Editing an antibody Fv against a YdhG-like protein from Bremerella

This site mixes two kinds of chemistry. Aromatic and aliphatic side chains, spread over strands and loops, lie among lysine, arginine and exposed backbone groups. A binder has to cover the greasy surface without stranding polar groups that would otherwise be content in water. The target is a YdhG-like domain-containing protein, possibly represented here by just one domain. All structures and effects on binding are computed, not measured, and reflect how a structure predictor judges the interface.

Target sequence: MGNRRPSGVFSPKDLLADFPLSVRDTAQSLRKLVKEAVPDVREKAYPGWRIIGYRQSFYFAFIQPKADHVRLGFQWGTRLPDEEGLLEGEELSHIRYVPFESALDIPVDSITRLVQYASCHK

Starting Fv: VH: EVQLQQSGVELVRAGSSVKMSCKASGYTFTDYAYNWVKQRPGQGLEWIGYNNPLFELLAYNEKFKGKTTLTVDKSSSTAYMQLRSLTSEDSAVYFCARTDLDLDGDVMDYWGQGTTLTVSS VL: DIQMTQIPSSLSASLGDRVSISCRASQDIYKYLNWYQQKPDGTIKLLIYFASNLHSGVPSRFSGSGSGTDYSLTISNLEQEDIATYFCQQNFGQVPTFGGGTKLEIK

Predicted structure:
């Protein structure tokens, strides 16, 4: 059973497997969006913190799955232009996030622009 | 070069509180997480908790919840641990260690030199 | 919490020897297994991360292996400076845990 697959690589897919299907689908859609918006991005799952982090020269975004929704967070979210009022997290120091209950709720063009901006502005 | 410089030896009375520091240099403080680890004489290592300023995460080992408060000061690149209601069981060496978020294994790649705490009755 | 069982608790060997230290986790930790060295003066430094990766500046006579629940640290060609206590540590669970340590002495 366990010794047939000796790989120790823990992936974002492995992290998401512990979550309900709707959360997994939403998170997977966001993963695709981030990687398409920032093609050279480095993606890493953090099993102890239960997040998926995104970096180029600095960490700029992360995906945090929850029991019934997914947060797309931005490390320097207070510096993002938020003309559409999508960002939440006023209680946080510099992180802001957008919550999603399903993949169908993702305003793809707007989120793509936020991700691209965040990747270049600290 | 990466350095974590911890505050000096503490000799304190039972029932009081102490606040230890861990000053980082040689890198961007907010790109890492900061762990605290306890070692009683002749014993192994116990993880106390971490403060992760990058993702704004804070977590405690349940054993130390209520005993310990972990904070950071971004402007001074310093992590702090406060221990309260001290007893002789708190006499130990306390280490800070940063978590490198880029290395596989989410490893504590650099450690401070340790702060020795002695609690007297 | 993930339990880490480390053996042996102490080890005595000669200069030039090859020794191995074993560490077993109570569940799969996906190679989230690190090895640390604590010198007699109490200083701690990273040797091996993610089961087998050598940290910068660590001599190549140190090596790590393993997967799943079973891991080991091997030190070949023992030198005087290798007198230390060695700890394994998993960082897969939400609570990082350490093995009990292996005190290495050179006879």
């Amino acid at each position: 059973m366990g010794n047939r697959r000796p790989s120790g690589v823990f992936s974002p897919k492995d992290l998401l497997a512990d979550f309900p299907l709707s959360v997994r689908d939403t998170a997977q859609s966001l993963r695709k969006l981030v990687k398409e918006a920032v093609p050279d991005v480095r993606e890493k799952a953090y099993p102890g913190w239960r997040i998926i982090g995104y970096r180029q020269s600095f960490y700029f975004a992360f995906i945090q799955p929850k029991a019934d929704h997914v947060r797309l967070g931005f490390q320097w979210g207070t510096r993002l232009p938020d003309e559409e009022g999508l960002l939440e997290g006023e209680e946080l120091s510099h992180i802001r996030y957008v919550p999603f209950e399903s993949a169908l709720d993702i305003p793809v063009d707007s989120i793509t622009r936020l991700v691209q901006y965040a990747s270049c502005h600290k | 070069e990466v350095q974590l410089q911890q505050s000096g030896v503490e000799l304190v009375r039972a029932g009081s509180s102490v606040k230890m520091s861990c000053k980082a240099s040689g890198y961007t403080f907010t790109d890492y997480a900061y762990n605290w680890v306890k070692q009683r004489p002749g014993q192994g290592l116990e993880w106390i908790g971490y403060n992760n300023p990058l993702f704004e995460l804070l977590a405690y080992n349940e054993k130390f919840k209520g005993k310990t408060t972990l904070t950071v000061d971004k402007s001074s690149s310093t992590a702090y641990m406060q221990l309260r209601s001290l007893t002789s069981e708190d006499s130990a060496v306390y280490f800070c260690a940063r978590t490198d978020l880029d290395l596989d294994g989410d490893v504590m790649d650099y450690w401070g030199q340790g702060t020795t705490l002695t609690v007297s009755s | 919490d993930i339990q880490m069982t480390q053996i042996p608790s102490s080890l005595s060997a000669s200069l030039g020897d090859r020794v191995s230290i074993s560490c077993r986790a109570s569940q799969d930790i996906y190679k989230y297994l690190n090895w640390y060295q604590q010198k007699p003066d109490g200083t701690i430094k990273l040797l091996i991360y993610f089961a087998s990766n050598l940290h910068s500046g660590v001599p190549s006579r140190f090596s790590g292996s393993g997967s799943g629940t079973d891991y080991s640290l091997t030190i070949s060609n023992l030198e005087q400076e290798d007198i230390a206590t060695y700890f394994c540590q998993q960082n897969f669970g939400q609570v990082p845990t350490f093995g009990g340590g292996t005190k290495l002495e050179i006879k």

Binder residues are marked HC (heavy chain) or LC (light chain), and unmarked residues belong to the target. Numbering runs sequentially along each chain. Each design is made from, and compared with, the best one so far, called the parent.

Design 1. The edits are HC L103→Q in CDR-H3 and LC Y30→S in CDR-L1. In the starting Fv, the leucine's backbone hydrogen-bonds to K44, and the tyrosine lies against G8 and F10. The predicted effect is strongly negative. Neither new residue holds a steady contact, and the pose shifts: HC F55 leaves W49 and Q75, and framework residue HC K74 loses its hydrogen bond to S93. Serine is probably too small to replace a ring against F10, though the glutamine may contribute as well. The starting Fv remains the parent.

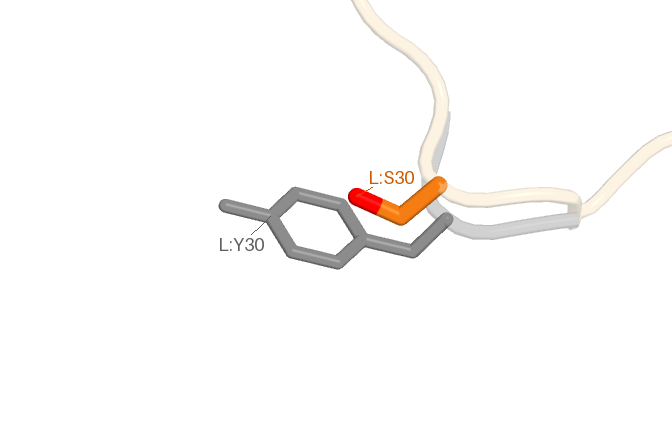
LC Y30→S with the old binder laid onto the new pose, old side chain gray and new orange; target residues, blue in the close-ups, are too distant to be drawn here. Throughout, dashed lines are the polar contacts of just the one model drawn; only those that persist from model to model count as bonds in the text.

Design 2. HC F55→Y in CDR-H2 comes with HC D102→Y in CDR-H3. The phenylalanine nestles among W49, I51, F62 and Q75, while the aspartate forms a salt bridge with R55 and a hydrogen bond to Y59. Here the predicted effect is sharply negative, and both edits are dropped. The model cannot place the binder reliably, so there are no new contacts to read. Replacing a charge partner for R55 with a bulky neutral ring is a plausible cost, but this pair cannot assign the blame.

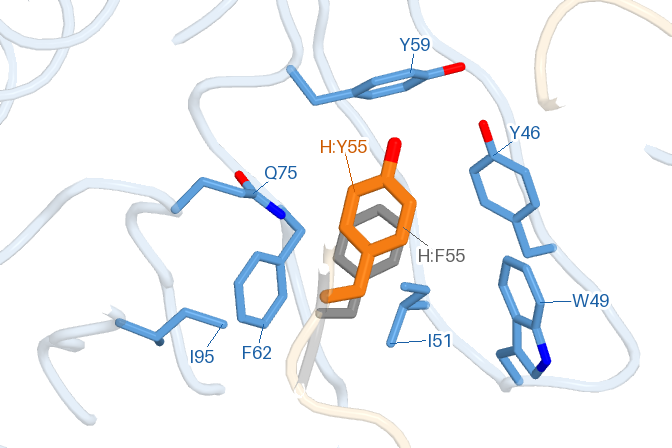
HC F55→Y laid onto the parent's pose, with target Y46, W49, I51, Y59, F62, Q75 and I95.

Design 3. This design combines HC L54→F in CDR-H2 with HC L101→P in CDR-H3. HC L54 rests against Y59 and Q75. HC L101 touches Y46, W49 and Y59, and its backbone hydrogen-bonds to K44, Y46 and Y59. The predicted effect is positive. HC F54 keeps the leucine's partners and adds backbone hydrogen bonds to Q75 and H94. HC P101 gives up Y59 but retains the rest. Nearby, HC F55 gains Y46, while HC K74 loses its bond to H94. A broader ring may seat CDR-H2 better, and proline may stiffen CDR-H3 in a useful shape. The credit cannot be divided, and both edits enter the parent.

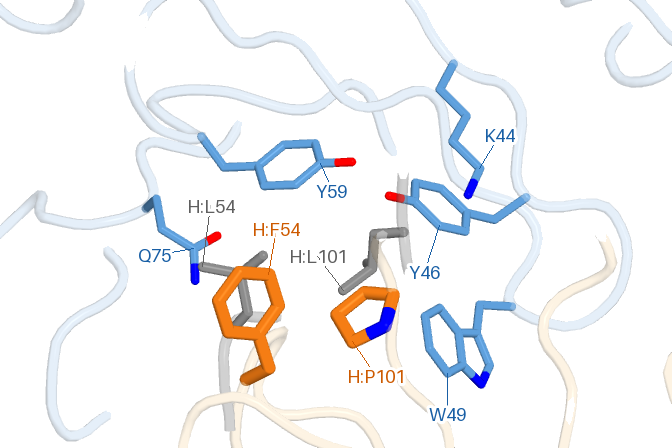
HC L101→P and HC L54→F, with target K44, Y46, W49, Y59 and Q75.

Design 4. Next come neighboring edits in CDR-H2, HC P53→V and HC F54→Y. The proline only grazes H94, and the phenylalanine meets Y59 and Q75, with backbone bonds to Q75 and H94. The predicted effect is neutral, so the parent stands. Valine and tyrosine reproduce the old contacts, although HC F55 slips off Q75 and HC D102 loses its hydrogen bond to Y59. The added hydroxyl appears to be tolerated without finding a partner of its own.

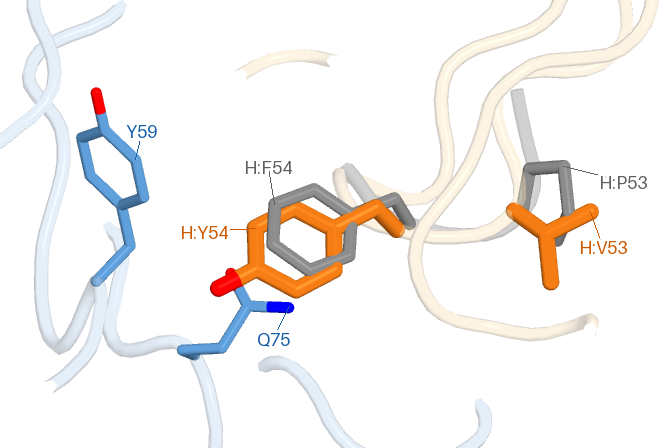
HC F54→Y and HC P53→V, with target Y59 and Q75.

Design 5. Two acids become threonine, HC E56→T in CDR-H2 and HC D106→T in CDR-H3. The glutamate lies along the L92–I95 loop, hydrogen-bonding to the backbone of S93, H94 and I95. The aspartate pairs with K44 and touches Y46. The predicted effect of the pair is negative. HC T56 merely brushes L92 and I95, and HC T106 has no lasting contact. HC F55 trades Y46, F62 and Q75 for Y59, and new backbone bonds form from HC P101 to W49 and HC D102 to K44. Short, neutral threonine probably lacks both the reach for the loop and the charge for the lysine. Neither edit is kept.

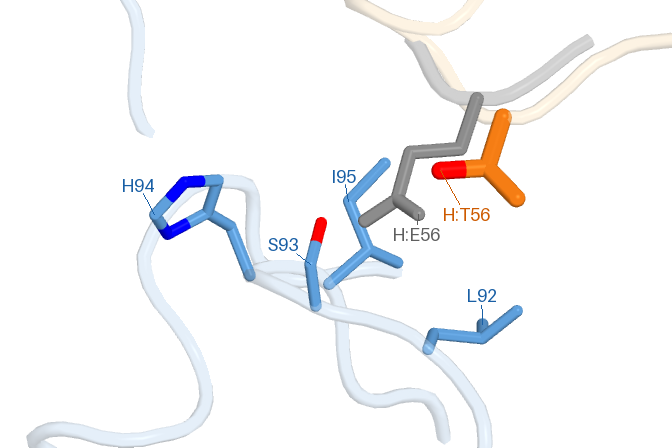
HC E56→T, with target L92, S93, H94 and I95.

Design 6. HC F54→R replaces the ring beside Y59 and Q75, and HC D106→N removes the charge paired with K44. The predicted effect is negative by a wide margin, leaving the parent unchanged. The arginine keeps the backbone bonds to Q75 and H94, but loses the ring's packing and brings a positive charge near R55. The asparagine finds no stable partner. The rearrangement seen in design 5 recurs, which suggests that it follows from losing HC D106. Repulsion from R55 likely adds to the cost.

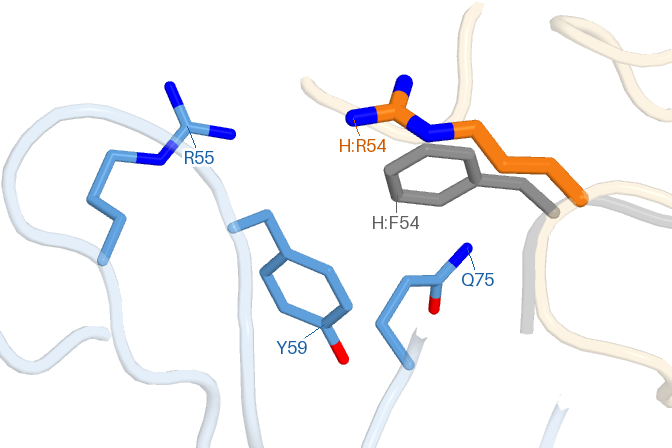
HC F54→R, with target R55, Y59 and Q75.

Design 7. The edits are HC N52→D in CDR-H2, where asparagine sits against W49, and HC L103→F, where the backbone binds K44. A large negative predicted effect rules the pair out. No dependable pose emerges, so any explanation is tentative. A carboxylate may be poorly solvated beside the tryptophan, or the larger ring may disturb CDR-H3.

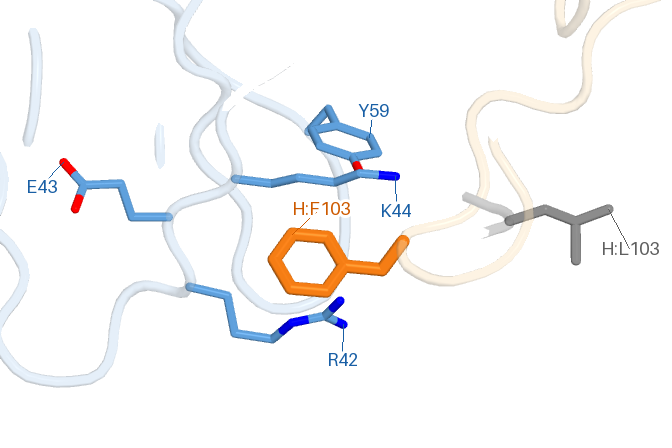
HC L103→F laid onto the parent's pose, with target R42, E43, K44 and Y59.

Design 8. A single edit, LC N91→S, shortens a CDR-L3 residue that only skims P47 and G48. Its predicted effect is positive, and the serine is carried forward. It stays in faint contact with P47, while HC N52 loses W49 and HC D106 loses Y46. The gain belongs to this edit alone, but the contacts do not explain it.

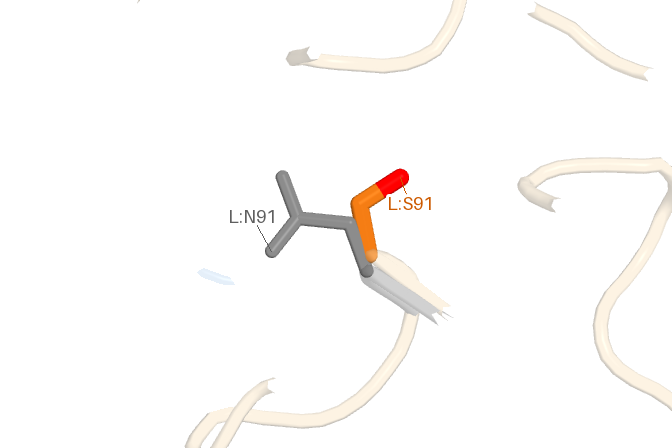
LC N91→S, with no target residue close enough to be drawn.

Design 9. HC F55→L is paired with LC Y32→F in CDR-L1. In this parent, HC F55 contacts Y46, W49, I51, F62 and Q75, and LC Y32 lies against P47. The predicted effect is heavily negative. Leucine keeps W49, I51 and F62 but misses Y46 and Q75, and LC F32 meets F10 instead of P47. HC L57 also leaves W49, and the backbones of HC P101 and HC L103 release K44. Leucine may be too small to span the pocket, although the lost light-chain hydroxyl could matter too. Both edits are discarded.

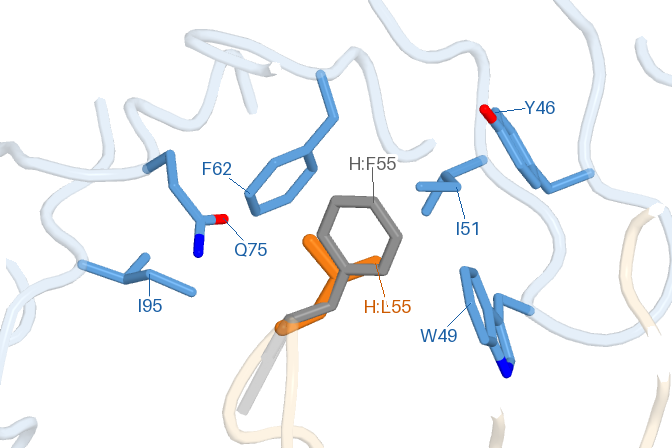
HC F55→L, with target Y46, W49, I51, F62, Q75 and I95.

Design 10. HC F55→E, on its own, puts an acid in place of the ring in that same pocket. The predicted effect is strongly negative, and the parent is retained. Of the old partners only W49 remains, and LC Y30 loses G8. Glutamate probably pays to shed water among these mostly nonpolar side chains while covering little of their surface.

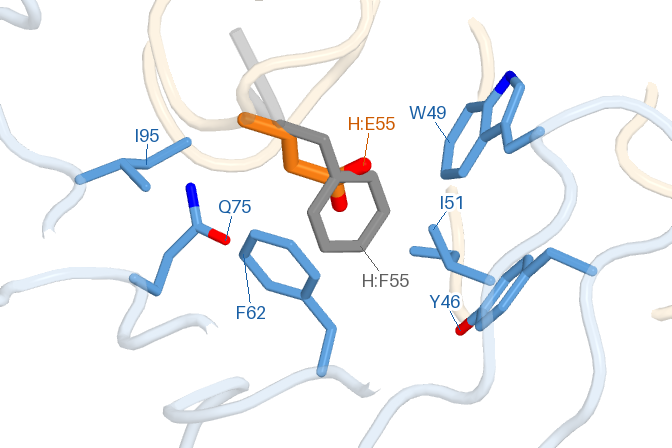
HC F55→E, with target Y46, W49, I51, F62, Q75 and I95.

Design 11. HC F55→Y returns to the pocket, now with HC V107→A, at a CDR-H3 position that has no persistent target contact. This time the predicted effect is positive, and both edits join the parent. Tyrosine keeps all of the phenylalanine's partners, while alanine stays off the target. HC N52 regains W49, HC L57 reaches I51, and HC D102 settles against Y59. The larger ring may tighten the fit, or alanine may help indirectly through loop shape. In hindsight, HC D102→Y is the likelier problem in design 2, though that parent was different.

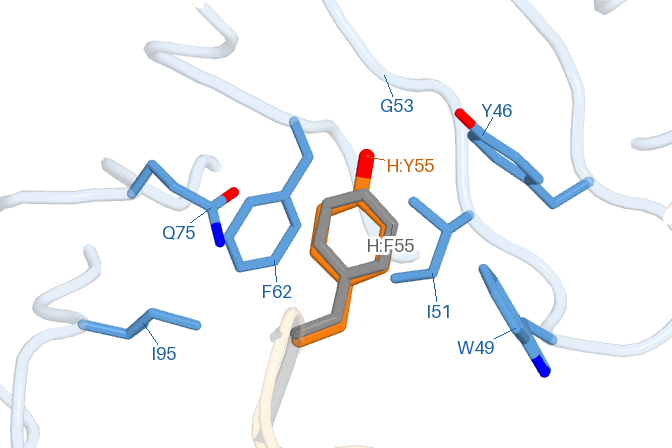
HC F55→Y, with target Y46, W49, I51, G53, F62, Q75 and I95.

Design 12. HC Y55→P removes the pocket's tyrosine, and HC D102→E lengthens the acid that binds R55 and Y59. The predicted effect is steeply negative, so neither is adopted. Proline misses Y46 and Q75, just as leucine did. HC F54 gains W49 but cedes its backbone bond with Q75 to HC P53, and HC L57 loses I51. The glutamate keeps R55 and Y59 and adds a salt bridge to R42. That makes proline the stronger suspect, since it fills less space and constrains the backbone.

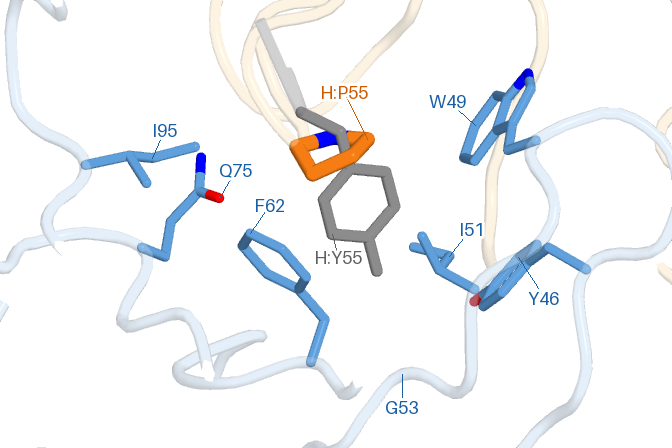
HC Y55→P, with target Y46, W49, I51, G53, F62, Q75 and I95.

Design 13. LC Y32→L and LC F92→L, the latter in CDR-L3, replace rings that both lie against F10 and P47. The predicted effect is essentially nil, and the parent stays. LC L92 keeps both partners, while LC L32 keeps F10. This patch seems to accept nonpolar bulk without requiring aromatic rings, which also points toward HC F55→L as the main cost in design 9.

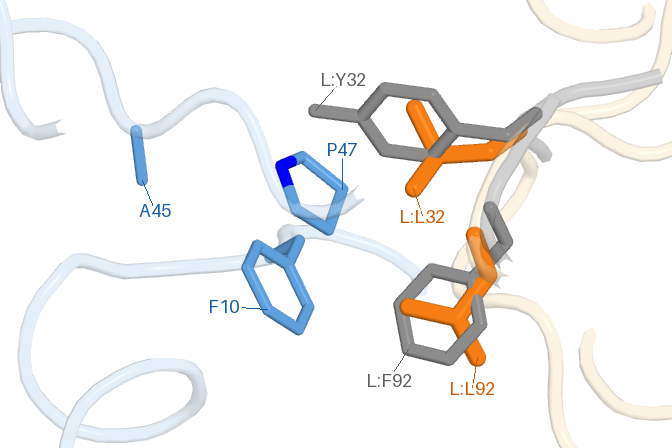
LC F92→L and LC Y32→L, with target F10, A45 and P47.

Design 14. LC F92→E alone exchanges the ring against F10 and P47 for a carboxylate. The predicted effect is strongly negative, and the edit is not kept. The model no longer settles on a trustworthy pose. Since leucine was tolerated here, the likely trouble is a charge placed against a nonpolar patch.

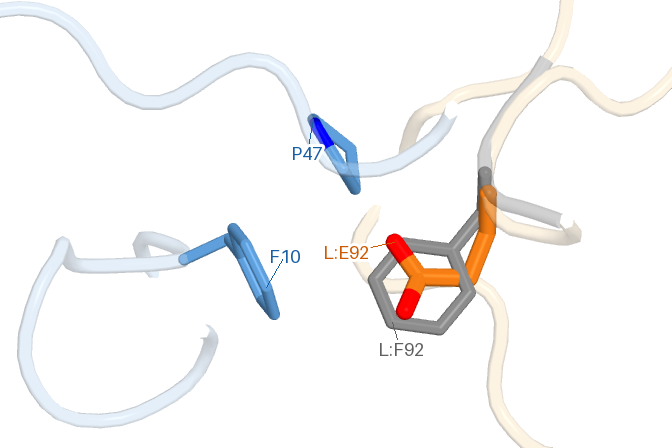
LC F92→E laid onto the parent's pose, with target F10 and P47.

The best overall is design 11, which carries HC L54→F, HC F55→Y, HC L101→P, HC V107→A and LC N91→S. Its interface is modelled with confidence, and its predicted binding is far better than that of the starting Fv.

Final Fv: VH: EVQLQQSGVELVRAGSSVKMSCKASGYTFTDYAYNWVKQRPGQGLEWIGYNNPFYELLAYNEKFKGKTTLTVDKSSSTAYMQLRSLTSEDSAVYFCARTDPDLDGDAMDYWGQGTTLTVSS VL: DIQMTQIPSSLSASLGDRVSISCRASQDIYKYLNWYQQKPDGTIKLLIYFASNLHSGVPSRFSGSGSGTDYSLTISNLEQEDIATYFCQQSFGQVPTFGGGTKLEIK

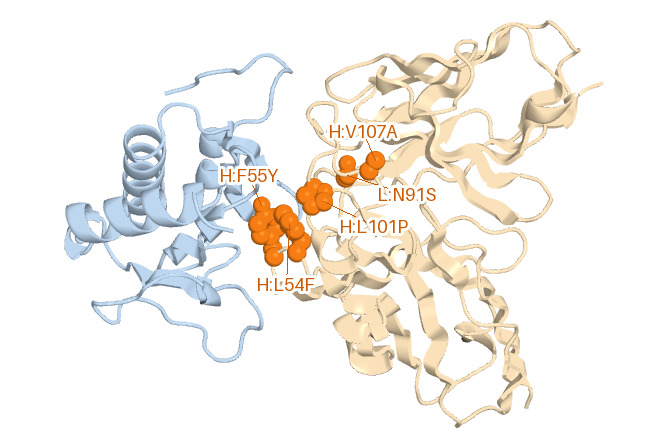
The whole final complex, with the target pale blue, the binder pale orange and side chains that differ from the start as orange spheres.

The predictions favor a nonpolar core with acids at its edges. W49 is enclosed by HC A33, HC Y50, HC N52, HC Y55, HC L57, HC T99 and HC P101. HC position 55 wants an aromatic ring that spans Y46, W49, I51, F62 and Q75, and HC position 54 suits phenylalanine or tyrosine beside Y59. Around this core, the favored designs keep HC E56 on the S93–I95 backbone, HC D102 with R55 and HC D106 with K44, although each of these was only edited as part of a pair. They also keep HC L103, whose backbone binds K44.

On the light chain, the predictions favor hydrophobic cover for F10 and P47, with tyrosine retained at LC position 30, rings or leucines at LC positions 32 and 92, and a small serine at LC position 91. The clearest thing to avoid is an acid at HC position 55 or LC position 92. Paired edits also argue against smaller side chains in the HC position 55 pocket, a positive charge near R55, and neutralizing the acids at the rim.